# Designing a minibinder against a Chloroflexota acyl-CoA thioesterase

The target is an acyl-CoA thioesterase from Chloroflexota.

Target sequence: MEEKTLPYYHPITVRYADLDPQGHVNNAAYMTYLEAARLGYYERAGIWSPESGDHTGMVVAHAEIDFLAPIAYGQPLRVGVRLEKMGTKSMVFDFLVEAADGSRAFARGQSVMVAYDNATESSRPIPPEWREKLSEFEGNTKND

Starting binder sequence: MKEEITVEELREMGYPVYELEDFVLFVKRAGIGRLRMSFELKGKRYIIEIEKDGKVHVYEILN

Structure prediction before any mutation:
């Protein structure tokens, strides 16, 4: 899986503030990289825009990350994002934190997102528009 | 098999406890229901789970 092209890659600029005392990226910073990459995925797929002022309409029910290797300052980075599974109300996203050229993996992650209606404070089915756009995005950019 | 250990025990193994506070803050700010992290430290594998309210559980993976 790591060697296959994912539908979306988000370039990451490591900031000095991201570093731990050892000169490596603080592990908590990886979470912000995953979040940024997921939002970029949403925007590219057409289901979210930062200008709308609307939050994503989703909540994170579960997140996990497996740290594989430390990231040194100056390492060109990207986060690959893939929609692994789409249920009635939930979406599972896979993440791969890797060198920008794909040569080395630093972490793998996964998030379970649930579509959420903030007004009723409850989960809801994935909107048909999202389902259509996500399926098209994955089909157009993967080995379809 | 896994066994729950304390945060202090993890710190004694060399884990940077300041990162843990950053993870708790991220969980609360992002509204994450549960965050699970795994990593290797001194040849042993660990899982840290952080609940929505910020409670932290640490596990050592036993062979």
């Amino acid at each position: 899986m790591e060697e296959k092209t994912l539908p979306y890659y988000h370039p990451i600029t490591v900031r000095y503030a991201d570093l731990d005392p050892q000169g490596h990226v603080n592990n908590a910073a990886y979470m912000t990289y995953l979040e940024a990459a997921r939002l970029g995925y949403y925007e590219r797929a057409g289901i979210w825009s930062p200008e709308s002022g609307d939050h994503t309409g989703m909540v994170v029910a579960h997140a996990e990350i497996d740290f594989l290797a430390p990231i040194a300052y100056g390492q060109p980075l990207r986060v690959g994002v893939r929609l692994e599974k789409m249920g009635t109300k939930s979406m599972v996203f896979d993440f791969l934190v890797e060198a920008a050229d794909g040569s080395r993996a630093f972490a793998r992650g996964q998030s379970v997102m649930v579509a959420y209606d903030n007004a009723t404070e409850s989960s809801r089915p994935i909107p048909p528009e999202w389902r259509e756009k996500l399926s098209e995005f994955e089909g157009n950019t993967k080995n379809d | 098999m896994k066994e729950e250990i304390t945060v202090e025990e993890l710190r004694e193994m060399g884990y940077p406890v300041y990162e843990l506070e950053d993870f708790v803050l991220f969980v609360k700010r992002a509204g994450i229901g549960r965050l699970r992290m795994s990593f290797e430290l001194k040849g042993k594998r660990y899982i840290i789970e952080i609940e929505k309210d910020g409670k932290v559980h640490v596990y050592e993976i036993l062979n």

All structures and binding effects described here are computed predictions, not measurements.

## Helix 2 and strand 2 of the binder

If the binder's phenylalanine 23 is changed to histidine and arginine 34 to lysine, binding is predicted to weaken greatly. In the parent sequence, Phe23 rests against target Asn27, Ala28, Met31 and Phe67, while Arg34 makes backbone hydrogen bonds to target Ala61 and Ala63. The variant has no reliable pose, but polar histidine plausibly suits that largely nonpolar patch poorly.

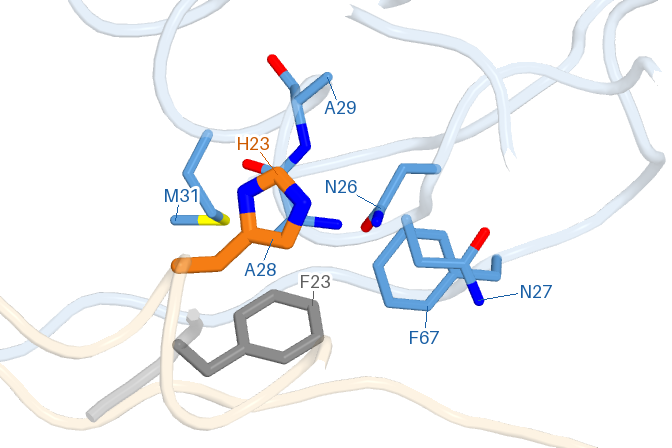
Phenylalanine 23 to histidine, overlaid on the parent pose near target Asn27, Ala28, Met31 and Phe67, with the old side chain gray, the new one orange and target residues blue. These views use one predicted model apiece and draw its polar contacts as dashes; only those that persist from model to model count as bonds in the text.

With phenylalanine 23 to tyrosine and arginine 34 to methionine, the predicted interaction is severely undermined. Again the binder cannot be placed with confidence. Methionine could offer the same backbone bonds as arginine, so suspicion falls on tyrosine's added hydroxyl, though neither edit is isolated.

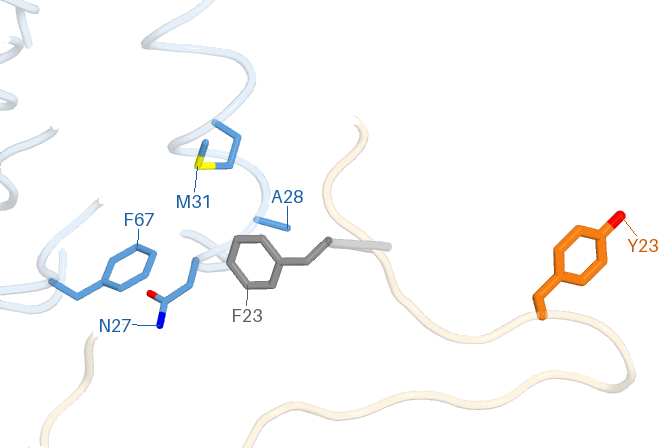
Phenylalanine 23 to tyrosine, overlaid on the parent pose near target Asn27, Ala28, Met31 and Phe67.

The next variant, alanine 30 to serine with methionine 37 to lysine, is a much looser predicted binder than the parent sequence. Ala30 has no lasting contact, whereas Met37 lies against target Ile65 and Phe67. No dependable pose emerges, perhaps because burying a charge between those hydrophobic residues is costly.

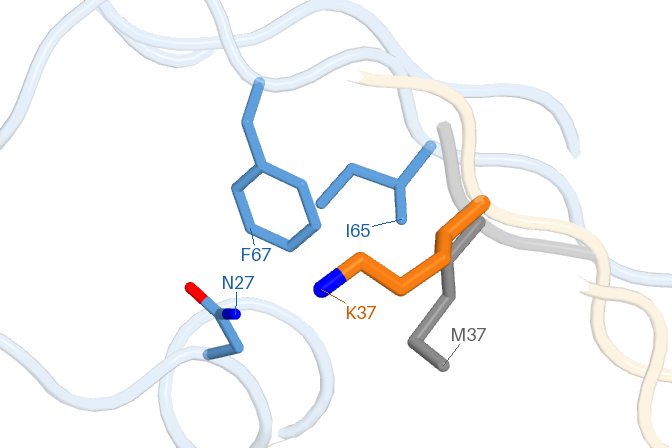
Methionine 37 to lysine, with target Asn27, Ile65 and Phe67.

Per the model, glutamate 19 to asparagine with leucine 35 to tryptophan probably impairs recognition badly. Asn19 replaces a charge repulsion with a hydrogen bond to target Asp20, and Trp35 adds target Ile65 to leucine's contacts with target Met31 and Ala63. These look like gains, but binder Arg45 loses its salt bridge to target Asp66. The bulky ring may disturb the fit.

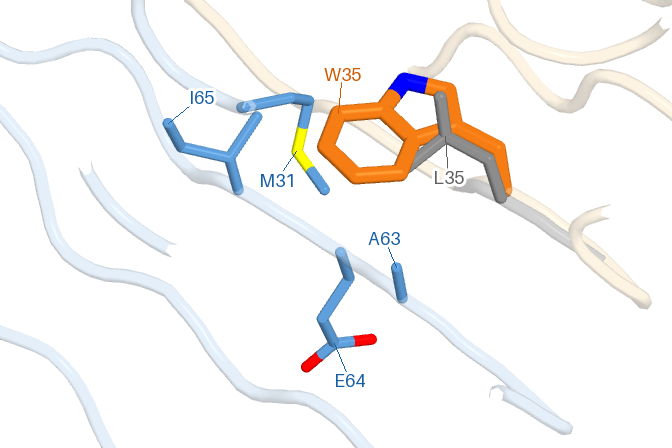
Leucine 35 to tryptophan, with target Met31, Ala63, Glu64 and Ile65.

If glutamate 19 becomes valine and isoleucine 32 becomes threonine, binding is expected to weaken sharply. Glu19 packs against target Asn27 and Ile32 against target Val60, but their smaller replacements only graze the surface. The salt bridge to target Asp66 also disappears. Any relief of repulsion seems outweighed by lost contact.

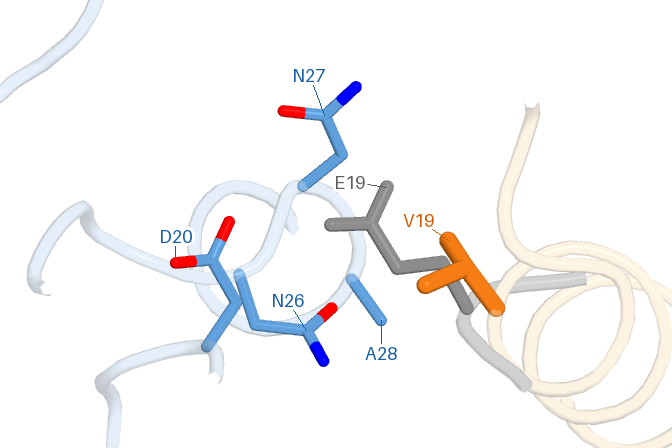
Glutamate 19 to valine, with target Asp20, Asn26, Asn27 and Ala28.

## The surface around target Met31

With phenylalanine 23 to leucine, phenylalanine 26 to leucine and leucine 35 to isoleucine, the modelled interaction is heavily undermined. Leu23 retains only target Ala28. Leu26 keeps target Met31 but loses Thr32 and Glu35, and Ile35 loses target Ala63. All remain hydrophobic, which suggests that size and shape matter too.

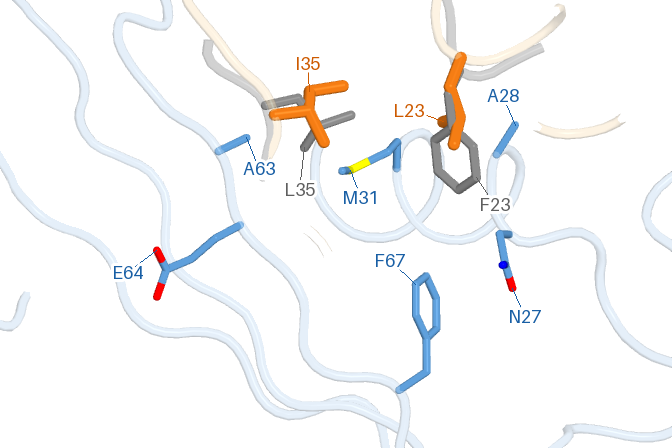
Phenylalanine 23 to leucine and leucine 35 to isoleucine, with target Asn27, Ala28, Met31, Ala63 and Phe67.

Phenylalanine 26 to arginine with arginine 45 to lysine gives a predicted binder about as tight as the parent sequence, which is retained. Arg26 still covers target Met31, reaches Ala28 and hydrogen-bonds to Thr32. Lys45 drops the salt bridge to target Asp66. Either both edits are tolerated or their effects cancel.

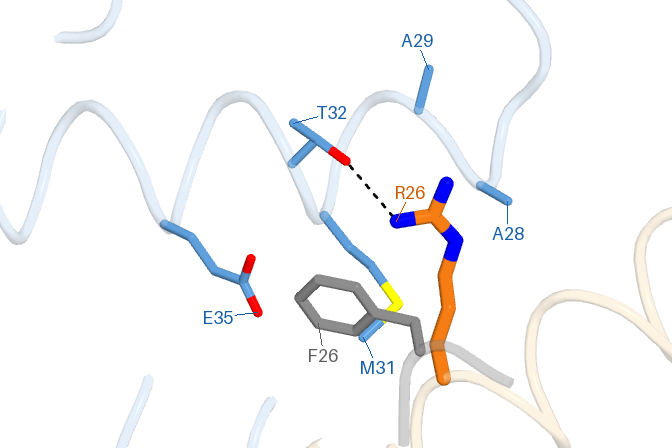
Phenylalanine 26 to arginine, with target Ala28, Met31, Thr32 and Glu35.

Per the model, phenylalanine 26 to asparagine with leucine 35 to valine probably impairs recognition. Asn26 has no persistent contact, and Val35 merely brushes target Ala63. Both shorter side chains leave target Met31, a likely source of the loss.

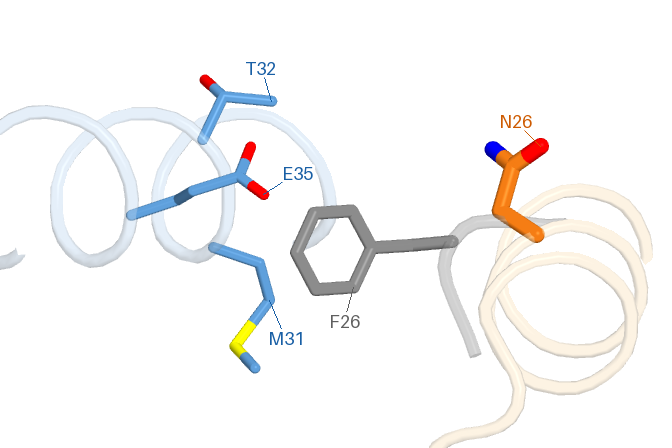
Phenylalanine 26 to asparagine, with target Met31, Thr32 and Glu35.

If phenylalanine 26 becomes histidine and arginine 36 becomes lysine, binding is predicted to improve. His26 keeps a ring against target Met31 and adds a hydrogen bond to target Glu35. Lys36 preserves the backbone bonds to target Ala63 and Ile65 but gives up the salt bridge to Glu64. A ring that both packs and donates a hydrogen bond may explain the gain. This variant becomes the parent sequence.

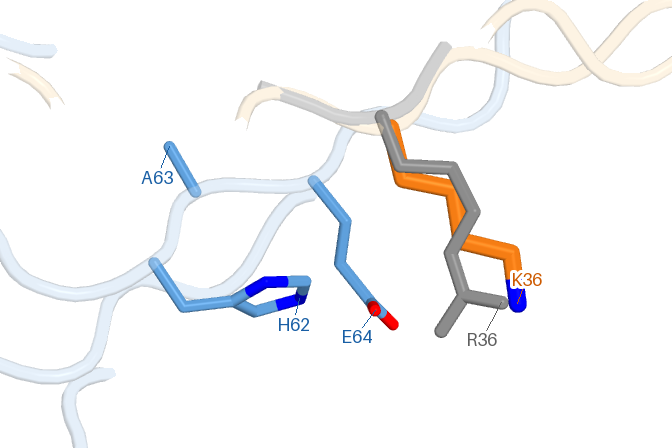
Arginine 36 to lysine, with target His62, Ala63 and Glu64.

With leucine 25 to lysine, histidine 26 to tyrosine and methionine 37 to valine, the predicted interaction is reinforced. Position 25 stays off the interface, Tyr26 keeps histidine's contacts, and Val37 still meets target Ile65 and Phe67. Elsewhere, binder Tyr18 settles against target Asp20 and binder Glu19 hydrogen-bonds to target Asn27. Valine's preference for strands may help, but credit cannot be divided. All three edits are carried forward.

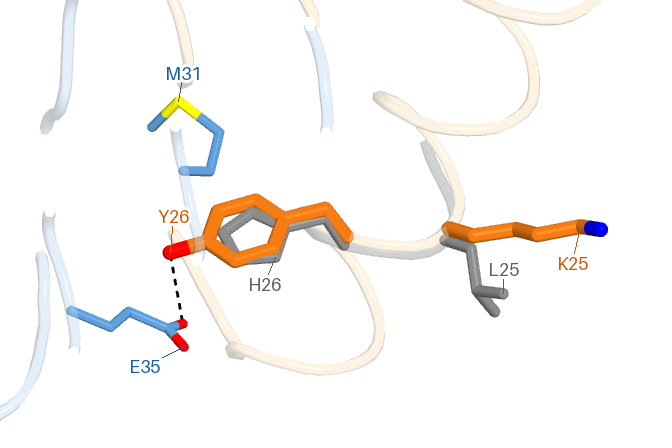
Histidine 26 to tyrosine and leucine 25 to lysine, with target Met31 and Glu35.

## The target's strand and the contacts beside it

Glutamate 19 to methionine with arginine 45 to histidine yields a looser predicted binder than the parent sequence. Met19 still touches target Asn27 but lacks glutamate's hydrogen bonds to it, and His45 loses the salt bridge to target Asp66. Since the Lys45 variant lost that bridge without evident harm, position 19 may matter more.

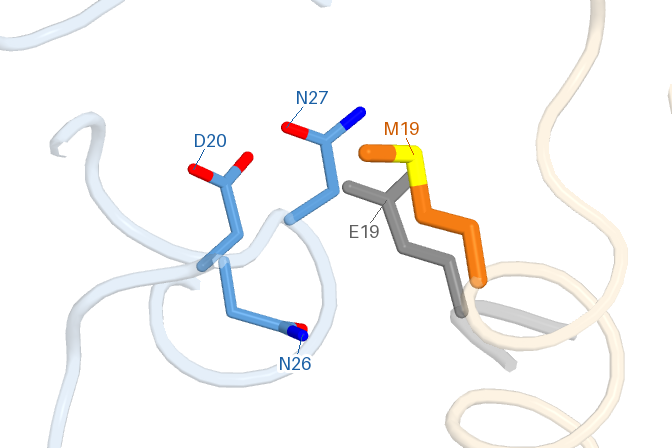
Glutamate 19 to methionine, with target Asp20, Asn26 and Asn27.

Per the model, isoleucine 32 to valine with arginine 34 to histidine probably enhances recognition. Val32 stays on target Val60 while letting go of Ala63. His34 maintains the backbone pairing and adds a hydrogen bond to target His62, which may outweigh binder Leu35 slipping off target Met31. Both edits join the parent sequence.

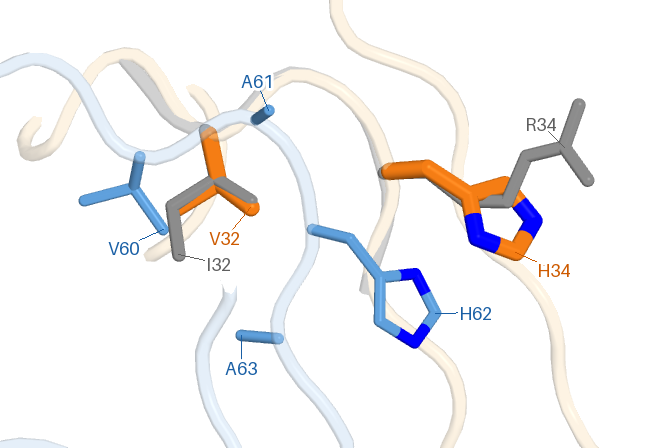
Arginine 34 to histidine and isoleucine 32 to valine, with target Val60, Ala61, His62 and Ala63.

If phenylalanine 23 and histidine 34 both become glutamine, binding is expected to weaken greatly. Gln34 reproduces histidine's hydrogen bonds. Gln23, however, only skims target Asn27 and Ala28 and abandons Met31 and Phe67, while binder Glu19 loses its bond to target Asn27. The missing ring is the likelier cause.

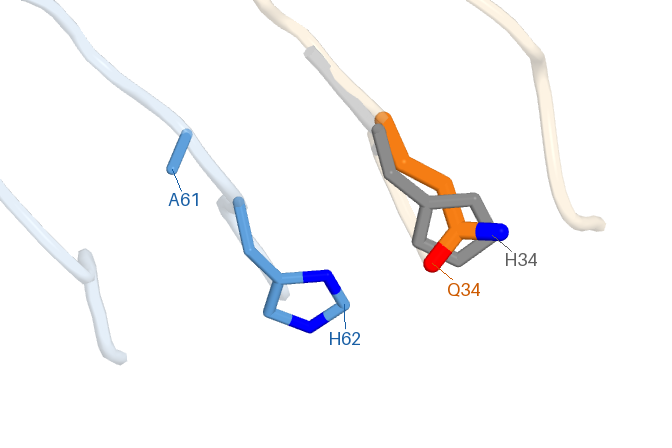
Histidine 34 to glutamine, with target Ala61 and His62.

With phenylalanine 23 to methionine, leucine 35 to isoleucine and lysine 36 to arginine, the computed interaction is strongly undermined. Ile35 reaches target Met31 and Arg36 restores the salt bridge to target Glu64, yet Met23 misses target Phe67. A flexible chain may be a poor substitute for a ring spanning the target's helix and strand.

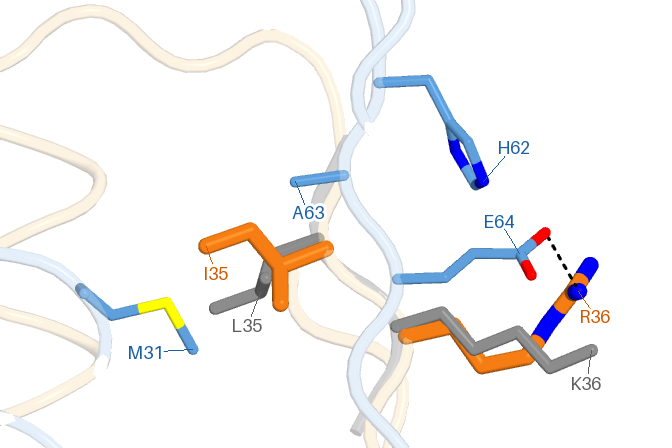
Lysine 36 to arginine and leucine 35 to isoleucine, with target Met31, Ala63 and Glu64.

Histidine 34 to serine with lysine 36 to asparagine gives a predicted binder roughly as tight as the parent sequence and is not carried forward. Ser34 still hydrogen-bonds to target His62, and Asn36 packs against that residue instead of target Glu64. The backbone bonds persist, probably explaining the tolerance.

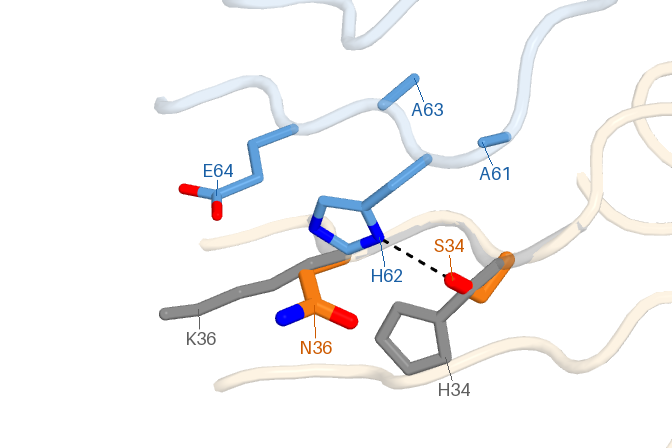
Lysine 36 to asparagine and histidine 34 to serine, with target Ala61, His62, Ala63 and Glu64.

Per the model, methionine 1 to histidine, valine 37 to isoleucine and tyrosine 59 to phenylalanine probably leave recognition intact. Binder positions 1 and 59 make no lasting contact, and Ile37 meets target Ile65 and Phe67 as valine does, consistent with a site accepting several hydrophobic shapes. The parent sequence stands.

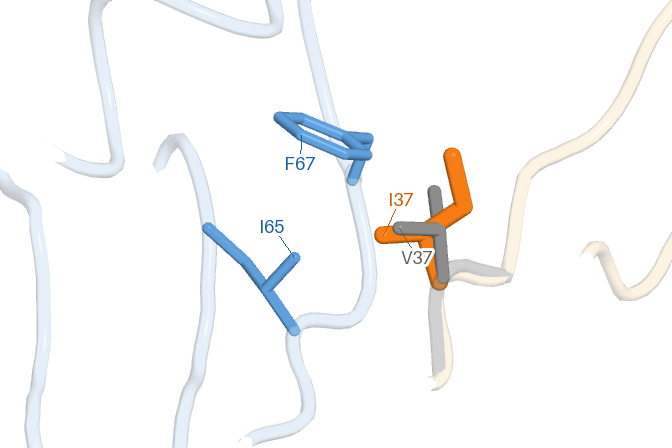
Valine 37 to isoleucine, with target Ile65 and Phe67.

If glycine 33 becomes alanine and lysine 36 becomes arginine, predicted binding stays about the same. Ala33 keeps the backbone bond to target Val60 and touches Ala61, while Arg36 regains the salt bridge to target Glu64. These additions bring no evident benefit, perhaps because water competes for surface charges. Neither edit is kept.

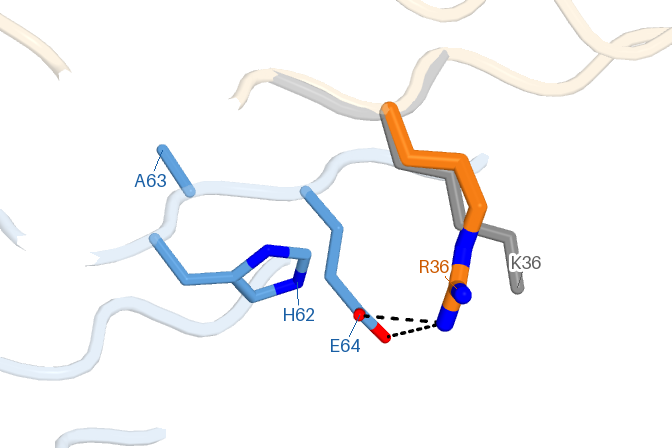
Lysine 36 to arginine, with target His62, Ala63 and Glu64.

## The hydrophobic center and the flanking loops

With phenylalanine 23 to tyrosine, leucine 35 to valine and phenylalanine 39 to glutamine, the predicted interaction is severely undermined. Tyr23 hydrogen-bonds to the backbone of target Asn27 but loses Phe67. Val35 no longer packs firmly on target Ala63, and position 39 makes only glancing contact before and after. The new bond apparently cannot repay the lost hydrophobic packing.

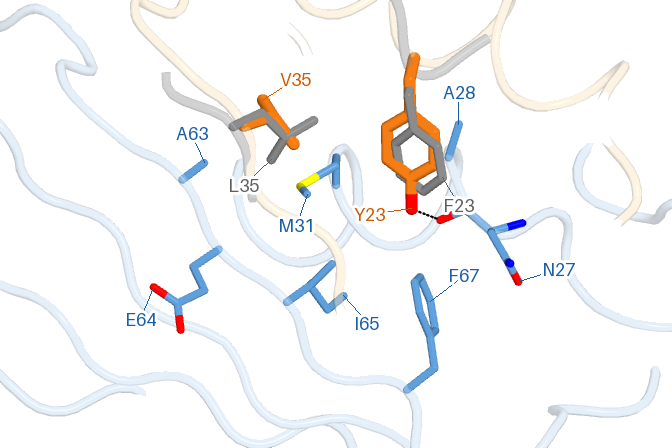
Phenylalanine 23 to tyrosine and leucine 35 to valine, with target Asn27, Ala28, Met31, Ala63 and Phe67.

Tyrosine 18 to asparagine with glycine 31 to isoleucine produces a looser predicted binder than the parent sequence. Asn18 gives up tyrosine's packing on target Asp20 and Pro21. Ile31 takes over target Val60, while binder Val32 shifts its packing to target Val59. Either the lost ring or the rearranged loop could be responsible.

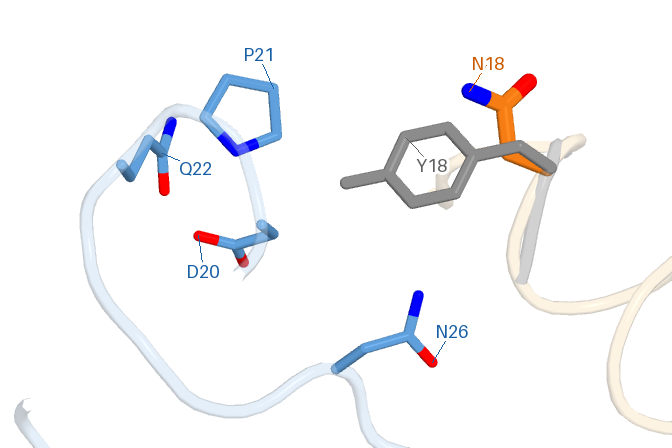
Tyrosine 18 to asparagine, with target Asp20, Pro21, Gln22 and Asn26.

## The whole interface

The best design carries Lys25, Tyr26, Val32, His34, Lys36 and Val37. It has a confidently modelled interface and is predicted to bind far better than the starting binder.

Final binder sequence: MKEEITVEELREMGYPVYELEDFVKYVKRAGVGHLKVSFELKGKRYIIEIEKDGKVHVYEILN

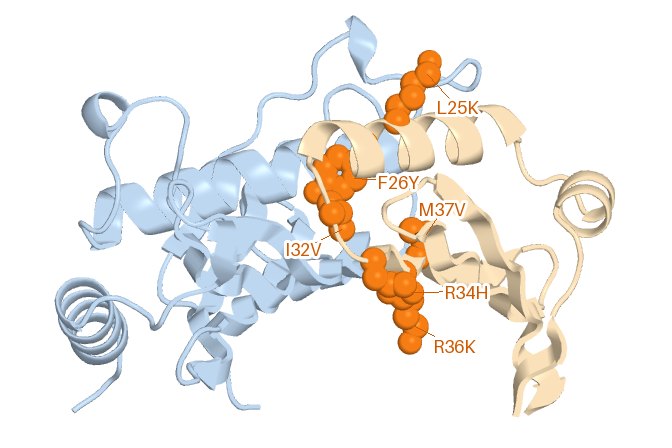
The final complex, with the target pale blue, the binder pale orange and side chains that differ from the start as orange spheres.

The predictions favor a binder whose residues 33 to 38 pair through their backbone with the target strand from Val60 to Phe67. Above all, they favor phenylalanine at binder position 23, against target Asn27, Ala28, Met31 and Phe67. Every variant replacing it fares far worse, though each also carries other edits. Beside it, they favor leucine at 35 and a hydrophobic residue such as valine or isoleucine at 37.

At binder position 26, the preference is for a large side chain that covers target Met31 and offers a polar group, such as tyrosine or histidine. Around the edges, the predictions favor Tyr18 on target Asp20 and Pro21, Glu19 bonding to target Asn27, valine at 32 on target Val60, and a hydrogen-bonding partner for target His62 at 34. Position 36 accepts varied polar side chains, and the salt bridges to target Glu64 and Asp66 appear less important than the central packing.

The predictions argue against a charge at binder position 37, short side chains at 26, reshaping Leu35, and trading Phe23's fit for an extra hydrogen bond.